# Fitting a minibinder to an acidic helix and a glycine-rich loop

This site poses a mixed chemical problem. One target helix displays hydrophobic side chains among carboxylates, so a binder must cover the greasy surface without stranding charges away from water. Nearby, a glycine-rich loop flanked by lysines exposes backbone groups that need hydrogen-bond partners.

The target is a dinitrogenase iron-molybdenum cofactor biosynthesis domain-containing protein from Thermotogae: MMKIAFGTKDGVHLNDEHFGHSELYVVYEYDGENFKKVEEIKNPYAETHMHAKVEEILEFLGHCKVWVGLSMGKGSMIKLDKLGYKPIIVESETVEDAMEELRFILAGEVEE

The starting design is an 81-residue minibinder: NEESSITLEELERELRAIMREALAQGNPVNIFKVYKKYKRKVGNDPEKRAKLRELMIEYYAPRYAQIKAAAEASEDADEDV

This is the structural model for those sequences.
């Protein structure tokens, strides 16, 4: 079972800008078939210009292996991948649609 | 009838054409919005819903690999996640 963090504006809509600048992260557990919401995490750095580096976001999202958003810095995506995390860019604008989009994205990559 | 407004043959032909174009050009085609359109067209028909799912999985497998490869080729300076 994997934990997936969605970068959102308000718990429903994915953040329009980089994942690290999200207001609220919504965490779901995914078992390959079903999503279960387990957590919401307010970004402690949401109102600053500076604290959206991988290391800083890991302070509160380190338990979530998969990070999902509309946009992420490419260098940060490489760093996350090297650290064993899965950064995913989706085309969906809401958490609900993103979850369904992830069913297709993760179907080819579920289980090692 | 209101159960389904597309045949299985039309579904596969139309989606494969859209997906082929999107993959070949890398255009900003929002394939998930296309999926939602066709989800409405197939309705509750189990066979057509299964075909739609199959086509979507087939599309996303190479797309994710392309995105990951492009990110790995990037050497942008300091950047936020």
């Amino acid at each position: 079972m994997m934990k997936i963090a969605f970068g959102t504006k308000d718990g429903v809509h994915l953040n329009d800008e980089h994942f690290g600048h999200s207001e609220l992260y919504v965490v779901y557990e995914y078992d390959g078939e079903n999503f279960k919401k387990v957590e919401e995490i307010k970004n402690p750095y949401a109102e600053t210009h500076m604290h959206a580096k991988v290391e800083e976001i890991l302070e509160f999202l380190g338990h979530c292996k998969v990070w999902v958003g509309l946009s992420m810095g490419k260098g940060s995506m490489i760093k996350l991948d090297k650290l064993g995390y899965k950064p995913i860019i989706v085309e969906s604008e809401t958490v609900e649609d993103a979850m369904e989009e992830l069913r297709f994205i993760l179907a080819g990559e579920v289980e090692e | 009838n209101e159960e389904s407004s597309i045949t299985l043959e039309e579904l596969e032909r139309e989606l494969r054409a859209i997906m082929r174009e999107a993959l070949a050009q890398g255009n900003p085609v929002n394939i998930f919005k296309v999926y939602k359109k066709y989800k409405r067209k197939v309705g509750n028909d189990p066979e057509k819903r299964a075909k739609l799912r199959e086509l979507m999985i087939e599309y996303y497998a190479p797309r994710y690999a392309q995105i990951k490869a492009a990110a790995e080729a990037s050497e942008d300076a300091d950047e936020d996640v």

Every structure and binding outcome here is computed, and none comes from a measurement.

At the start, binder helices 2 and 3 surround target Phe104 and its acidic neighbours, while the binder's C-terminal tail runs along target Gly73 to Ser76. Each variant is made from the best design so far, called the template. Residues belong to the binder unless marked as the target's.

## Helix 1 and the following loop

Ala17Glu/Pro28Met is a predicted improvement on the starting design and becomes the template. Neither position holds a steady target contact, before or after. A like-charge approach between Glu72 and target Asp81 disappears, which may help, but the contacts don't explain how these edits would cause that.

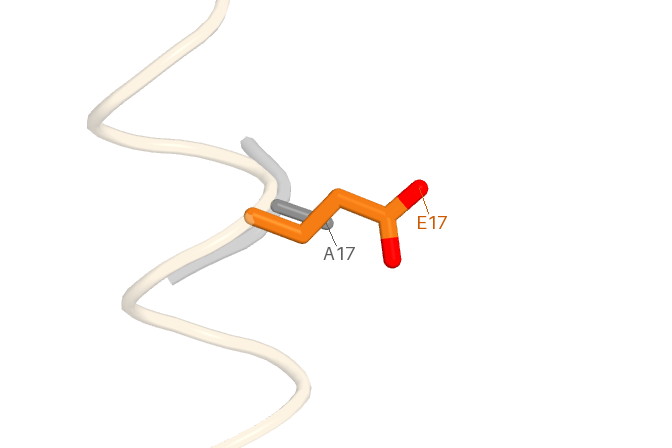
Ala17Glu, with the old side chain gray and the new one orange; target residues are blue in close-ups, but none is near enough to appear here. Throughout, dashed lines are the polar contacts of just the one model drawn; some don't hold up in repeat predictions, and the text doesn't count them.

## Helix 3 and its neighbours

With Tyr60Gln applied, predicted binding is enhanced, and the edit is carried forward. Tyr60 in helix 3 hydrogen-bonds to target Glu101 and rests against target Phe104 and Ile105. Glutamine keeps the hydrophobic neighbours but gives up the glutamate. Meanwhile Arg53 reaches target Phe104, and Arg63 bonds to the backbone of target Ile89, so the smaller side chain may let the helix settle differently.

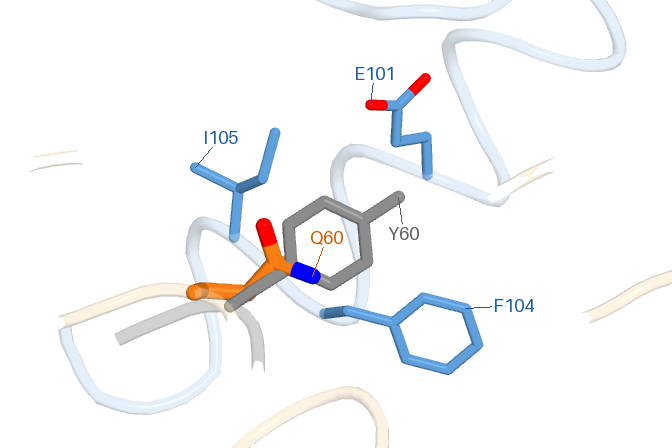
Tyr60Gln beside target Glu101, Phe104 and Ile105.

Arg53Asn/Ala70Arg/Ala71Arg/Ala77Leu versus the template: the predicted advantage goes to the template. Asn53 still meets target Phe104, Arg70 finds no steady partner, and Leu77 lies against target Gly75. Arg71 keeps target Ile78 but trades target Lys74 for Met77. Despite new polar contacts elsewhere, Asp80 loses its salt bridge to target Lys53, a possible cost that can't be assigned to any one edit.

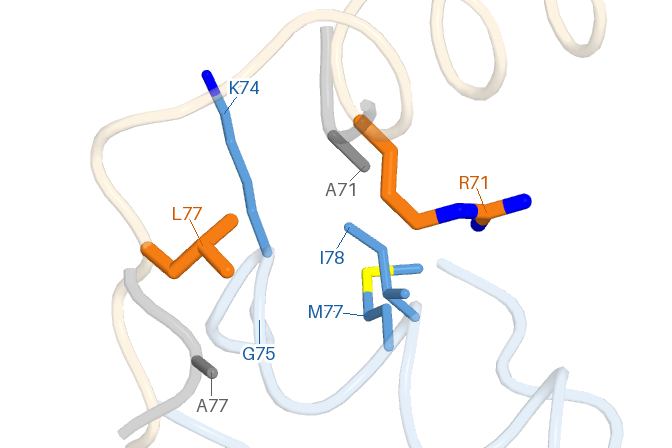
Ala71Arg and Ala77Leu with target Lys74, Gly75, Met77 and Ile78.

Val29Tyr/Lys33Glu/Arg63Glu/Ala71Val is a large predicted regression, and the complex can't be modelled reliably. In the template, Arg63 bonds to the backbone of target Ile89 and lies against target Glu91. Glutamate can't donate that bond, and both new carboxylates would sit near target acids. Repulsion is plausible, though the other edits may contribute.

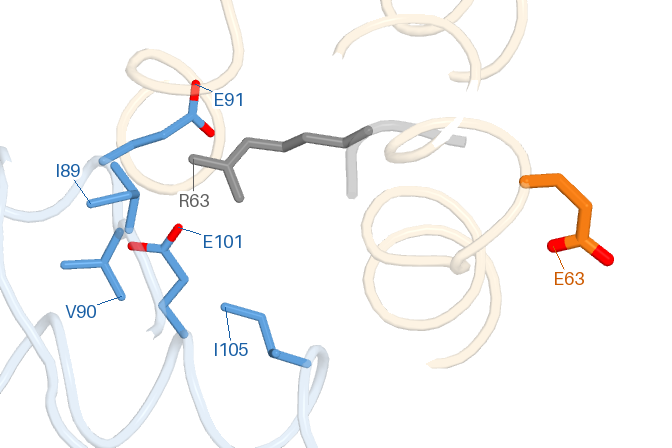
Arg63Glu laid onto the template's pose, near target Ile89, Glu91 and Glu101.

With Ala71Leu alone, binding is expected to be reduced. Ala71 in helix 3 sits against target Lys74 and Ile78, whereas leucine contacts target Lys74 and Met77. A methyl group seems to suit this close approach, with a larger side chain having to point elsewhere.

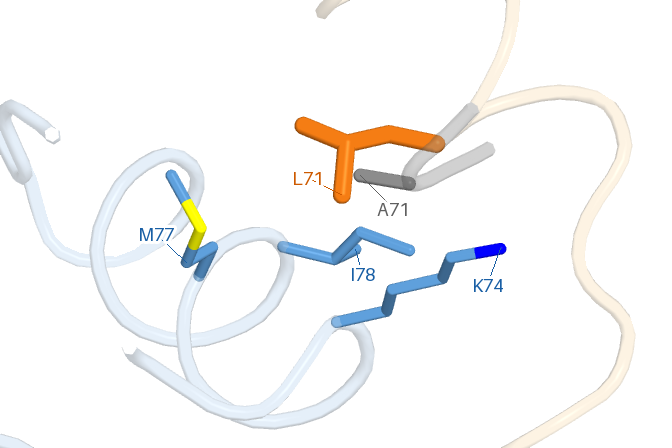
Ala71Leu with target Lys74, Met77 and Ile78.

## Helix 2, helix 3 and the tail

Ile31Met against the template is roughly a tie in predicted binding, so Ile31 stays. At the start of helix 2, either residue bonds to target Glu91 through its backbone, which probably explains the tolerance. The contact of Asn30 with target Glu91 loosens and Lys39 loses its salt bridge to target Glu100, at little apparent cost.

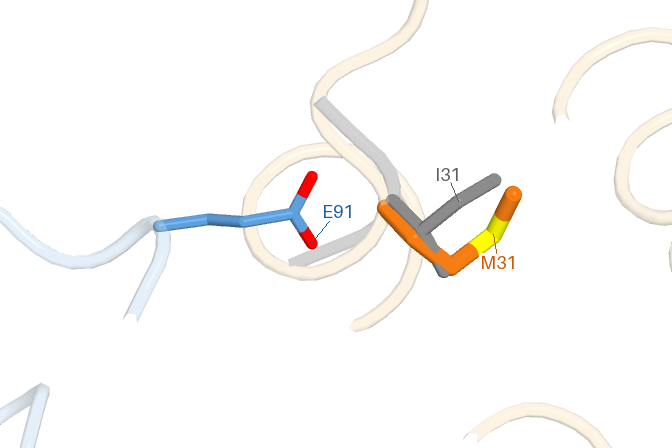
Ile31Met next to target Glu91.

Arg53Asp/Met56Leu/Ser74Glu/Val81Tyr is computed to be a severe regression, with no dependable placement on the target. The template's terminal Val81 nestles among target Phe19, Val54, Trp67 and Met72 while its backbone bonds to target Ala52 and Gly73. Tyrosine may be too large for that pocket. However, Arg53 and Met56 both touch target Phe104, so their replacement could matter too.

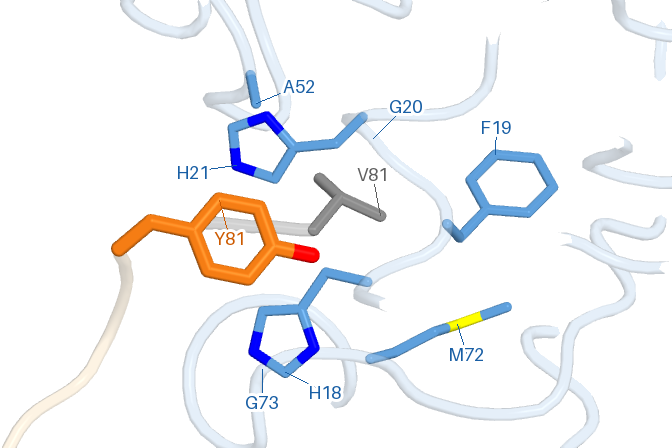
Val81Tyr laid onto the template's pose, with target Phe19, His21, Ala52, Met72 and Gly73.

With Lys33Arg/Gln60Tyr applied, predicted binding is sharply reduced. Arg33, like the lysine, only grazes target Glu93. Tyr60 recovers its hydrogen bond to target Glu101, but Arg53 leaves target Phe104, and Asn30 and Arg63 lose their bonds to the target backbone. Glu72 again approaches target Asp81. These changes seem to outweigh new salt bridges from Arg63 to target Glu91 and from Lys68 to target Asp81.

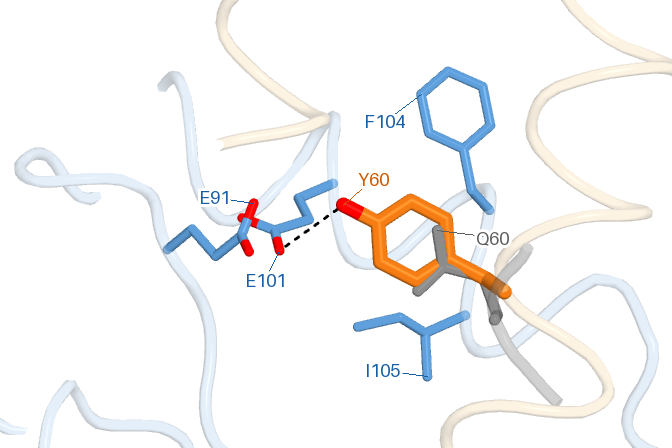
Gln60Tyr with target Glu91, Glu101, Phe104 and Ile105.

Ala71Glu/Glu79Asp versus the template: a large predicted advantage to the template. Glu71 trades target Lys74 for Met77, as arginine did. In the tail, the shorter Asp79 keeps the bond to the backbone of target Lys74 and adds bonds to target Gly75 and Ser76. Extra hydrogen bonds therefore don't guarantee a better prediction. Enlarging residue 71 may be the cost, although this pair doesn't separate the effects.

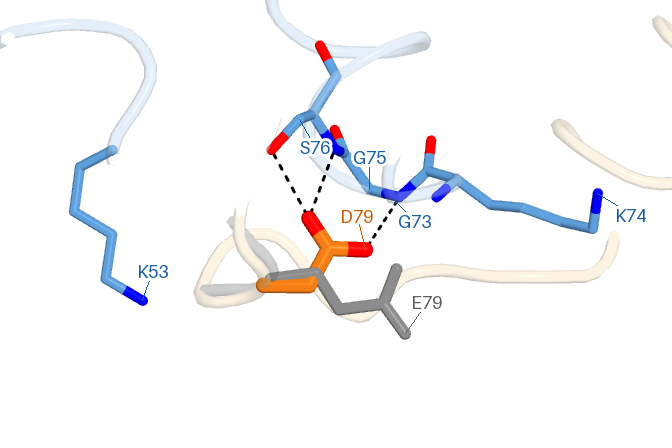
Glu79Asp with target Lys53 and the stretch from Gly73 to Ser76.

## Around target Glu91 and the acidic helix

Val29Arg/Asn30Gly/Gln60Tyr/Tyr64Glu is a predicted improvement, and all four edits enter the template. Where Val29 only brushes target Glu91, Arg29 lies against it and bonds to the backbone of target Leu70. Gly30 bonds to target Glu91 through its own backbone, replacing the asparagine's side-chain bond. Tyr60 regains target Glu101, and Glu64 touches target Ile105, where Tyr64 had no steady partner.

Tyrosine at 60 has now appeared on both sides of the ledger. Either its value depends on its surroundings or the other edits more than pay for it.

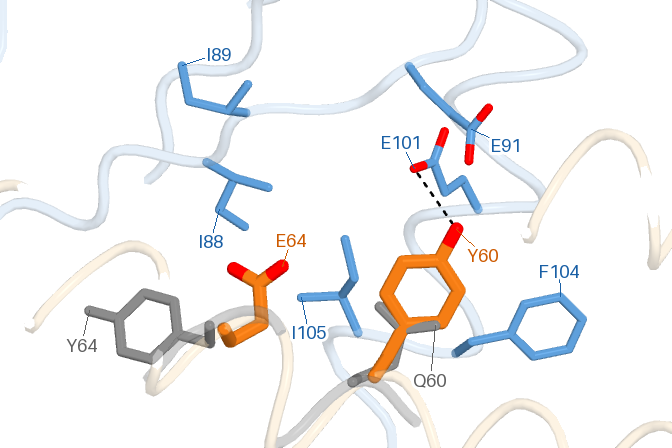
Gln60Tyr and Tyr64Glu with target Ile89, Glu91, Glu101, Phe104 and Ile105.

With Tyr35Met/Ile67Tyr applied, modelled binding is greatly reduced, and no reliable complex emerges. Tyr35 in helix 2 matches the mixed surface, with its ring against target Phe104 and a hydrogen bond to target Glu100. Methionine lacks that hydroxyl. Ile67 only skims target Met77 and Ile89, but a tyrosine there might crowd them, so either edit could be responsible.

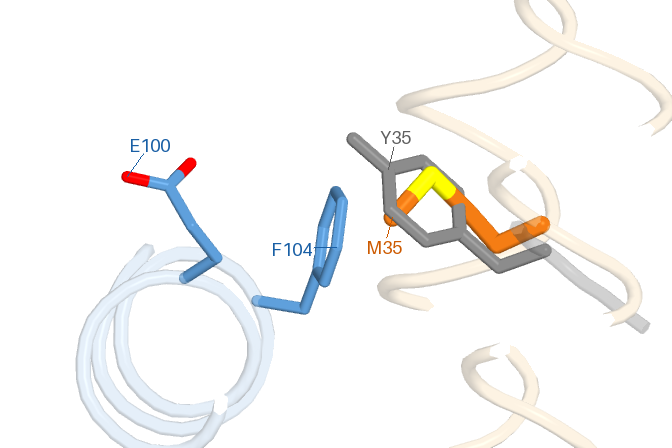
Tyr35Met laid onto the template's pose, beside target Glu100 and Phe104.

Glu64Val/Glu72Asp against the template: the prediction strongly favors the template. Val64 still meets target Ile105, but the shorter Asp72 hardly reaches target Ile78. Ala71 comes away from target Lys74 and Ile78, and Arg29 from target Glu91. Together the edits appear to loosen the far end of helix 3.

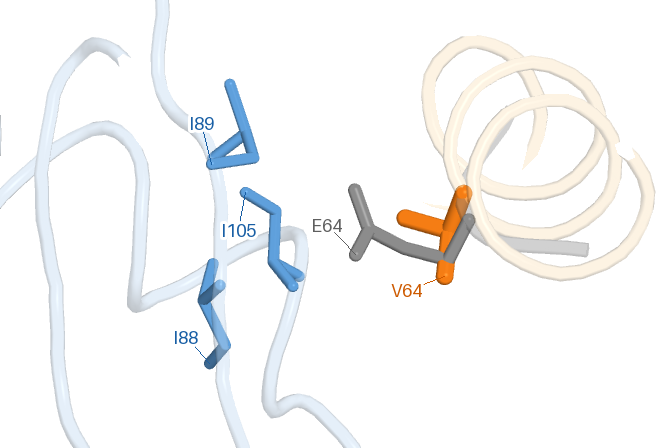
Glu64Val with target Ile88, Ile89 and Ile105.

Lys33His is a predicted regression from the template. Lys33 in helix 2 makes only glancing contact with target Glu91, and histidine makes no steady contact at all. Arg29 also stops resting on that glutamate. Histidine is mostly neutral, so one possible cost is weaker attraction to this acidic patch. Charge may not be everything, since the earlier variant containing Arg33 also fares badly.

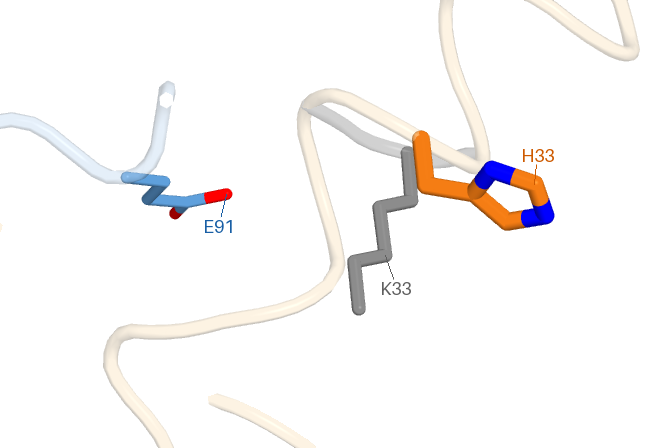
Lys33His near target Glu91.

## The acidic tail and the helical face

With Glu64Gly/Ile67Leu/Glu75Leu/Glu79Tyr applied, binding is expected to fall steeply. Gly64 loses target Ile105, and neither leucine finds a steady partner. Tyr79 keeps its backbone bond to target Ser76 but lacks the glutamate's bond to the backbone of target Lys74. Asp78 gains backbone bonds along that stretch, while Ala71 and Glu72 leave target Ile78. The tail seems to rearrange, and glycine may also destabilize helix 3.

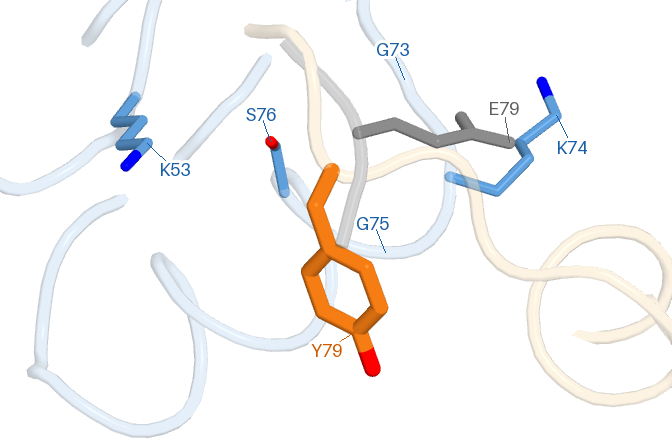
Glu79Tyr with target Lys53, Gly73, Lys74, Gly75 and Ser76.

Glu64Leu/Glu79Thr versus the template: a wide computed advantage to the template. Leu64 touches target Glu109 as well as Ile105, but Thr79 retains only the backbone bond to target Ser76. Val81 loses target Ile57, Arg29 loses target Glu91, and Glu72 nears the like-charged target Asp81. Threonine may lack the reach and charge that suit this lysine-flanked loop, though its effect isn't isolated.

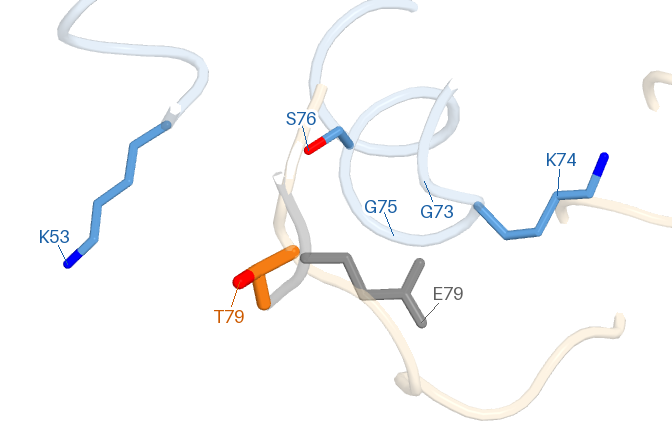
Glu79Thr beside target Lys53 and Gly73 through Ser76.

Arg29Met/Ile31Val/Phe32Asp/Tyr35Lys is a major predicted regression that leaves the binder's position uncertain. In the template, Phe32 spreads across target Glu91, Asp97, Glu100 and Glu101, so aspartate would put a negative charge amid carboxylates. Lys35 removes the ring that covers target Phe104, and the Met29 side chain can't donate arginine's bond to target Leu70. Any of these could contribute.

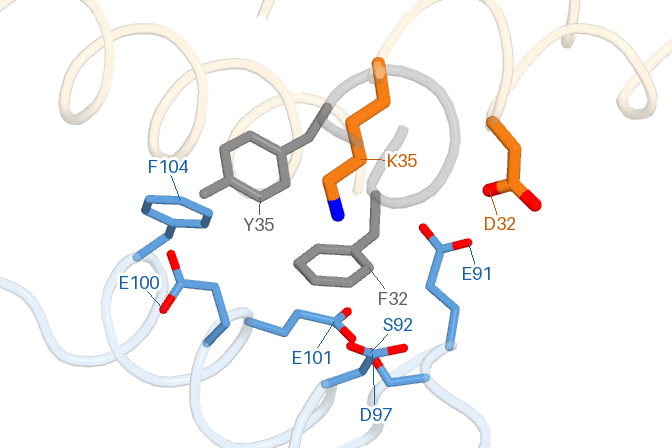
Phe32Asp and Tyr35Lys laid onto the template's pose, with target Glu91, Asp97, Glu100, Glu101 and Phe104.

With Glu64Leu/Asp78Tyr applied, predicted binding is much reduced. Asp78 in the tail forms a salt bridge with target Lys79 and a backbone bond to target Lys53, and tyrosine keeps neither. Leu64 again touches target Ile105 and Glu109, while Arg63 releases target Ile89 and Arg29 leaves target Glu91. The lost charge pair is a likely cost, but every variant replacing Glu64 fares badly, so that edit may share the blame.

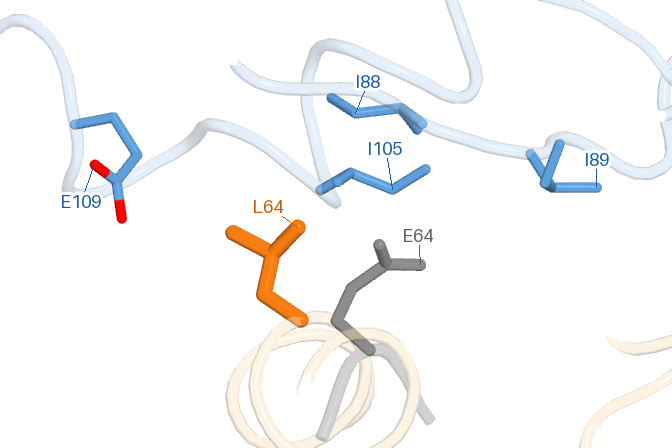
Glu64Leu with target Ile88, Ile89, Ile105 and Glu109.

## The interface as a whole

The best design is the template established by Val29Arg/Asn30Gly/Gln60Tyr/Tyr64Glu, and its predicted binding is far better than the starting design's. Its net edits are Ala17Glu/Pro28Met/Val29Arg/Asn30Gly/Tyr64Glu, since position 60 returns to tyrosine.

Its sequence is: NEESSITLEELERELREIMREALAQGNMRGIFKVYKKYKRKVGNDPEKRAKLRELMIEYYAPREAQIKAAAEASEDADEDV

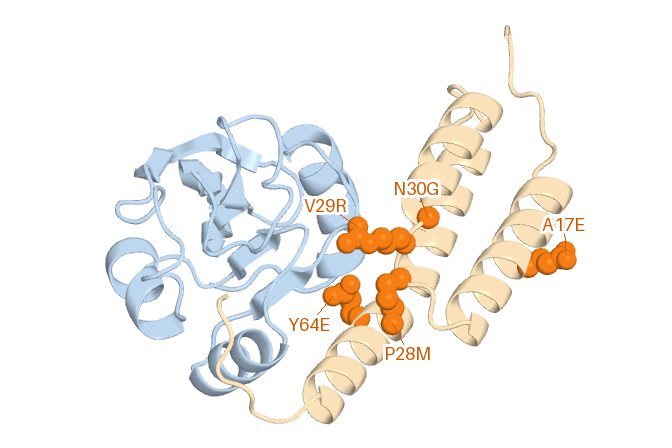
The final complex, with the target pale blue, the binder pale orange and side chains that differ from the start as orange spheres.

Against the target's acidic helix, the predictions favor aromatic Phe32 and Tyr35, with hydrophobic Met56 and Ile57 covering target Phe104 and Lys36 pairing with target Asp97. Around target Glu91, they favor backbone hydrogen bonds from residues 30 to 32, flanked by positive Arg29, Lys33 and Arg63. Position 31 accepts isoleucine or methionine, and position 60 can be glutamine or tyrosine depending on the accompanying edits.

Further along, the favored design has Glu64 beside target Ile105, and a small Ala71 with a long Glu72 against target Ile78. Its tail is acidic, with Asp78 and Asp80 pairing with target lysines and Glu79 bonding to the target backbone, and it ends with a compact Val81 in the hydrophobic pocket.

The predictions disfavor acids at 32 or 63, loss of the ring at 35, bulk at 71 or 81, histidine at 33, and removal of the carboxylates at 64, 78 or 79. Of these warnings, only Ala71Leu and Lys33His rest on single edits, and the others are inferred from edits made together.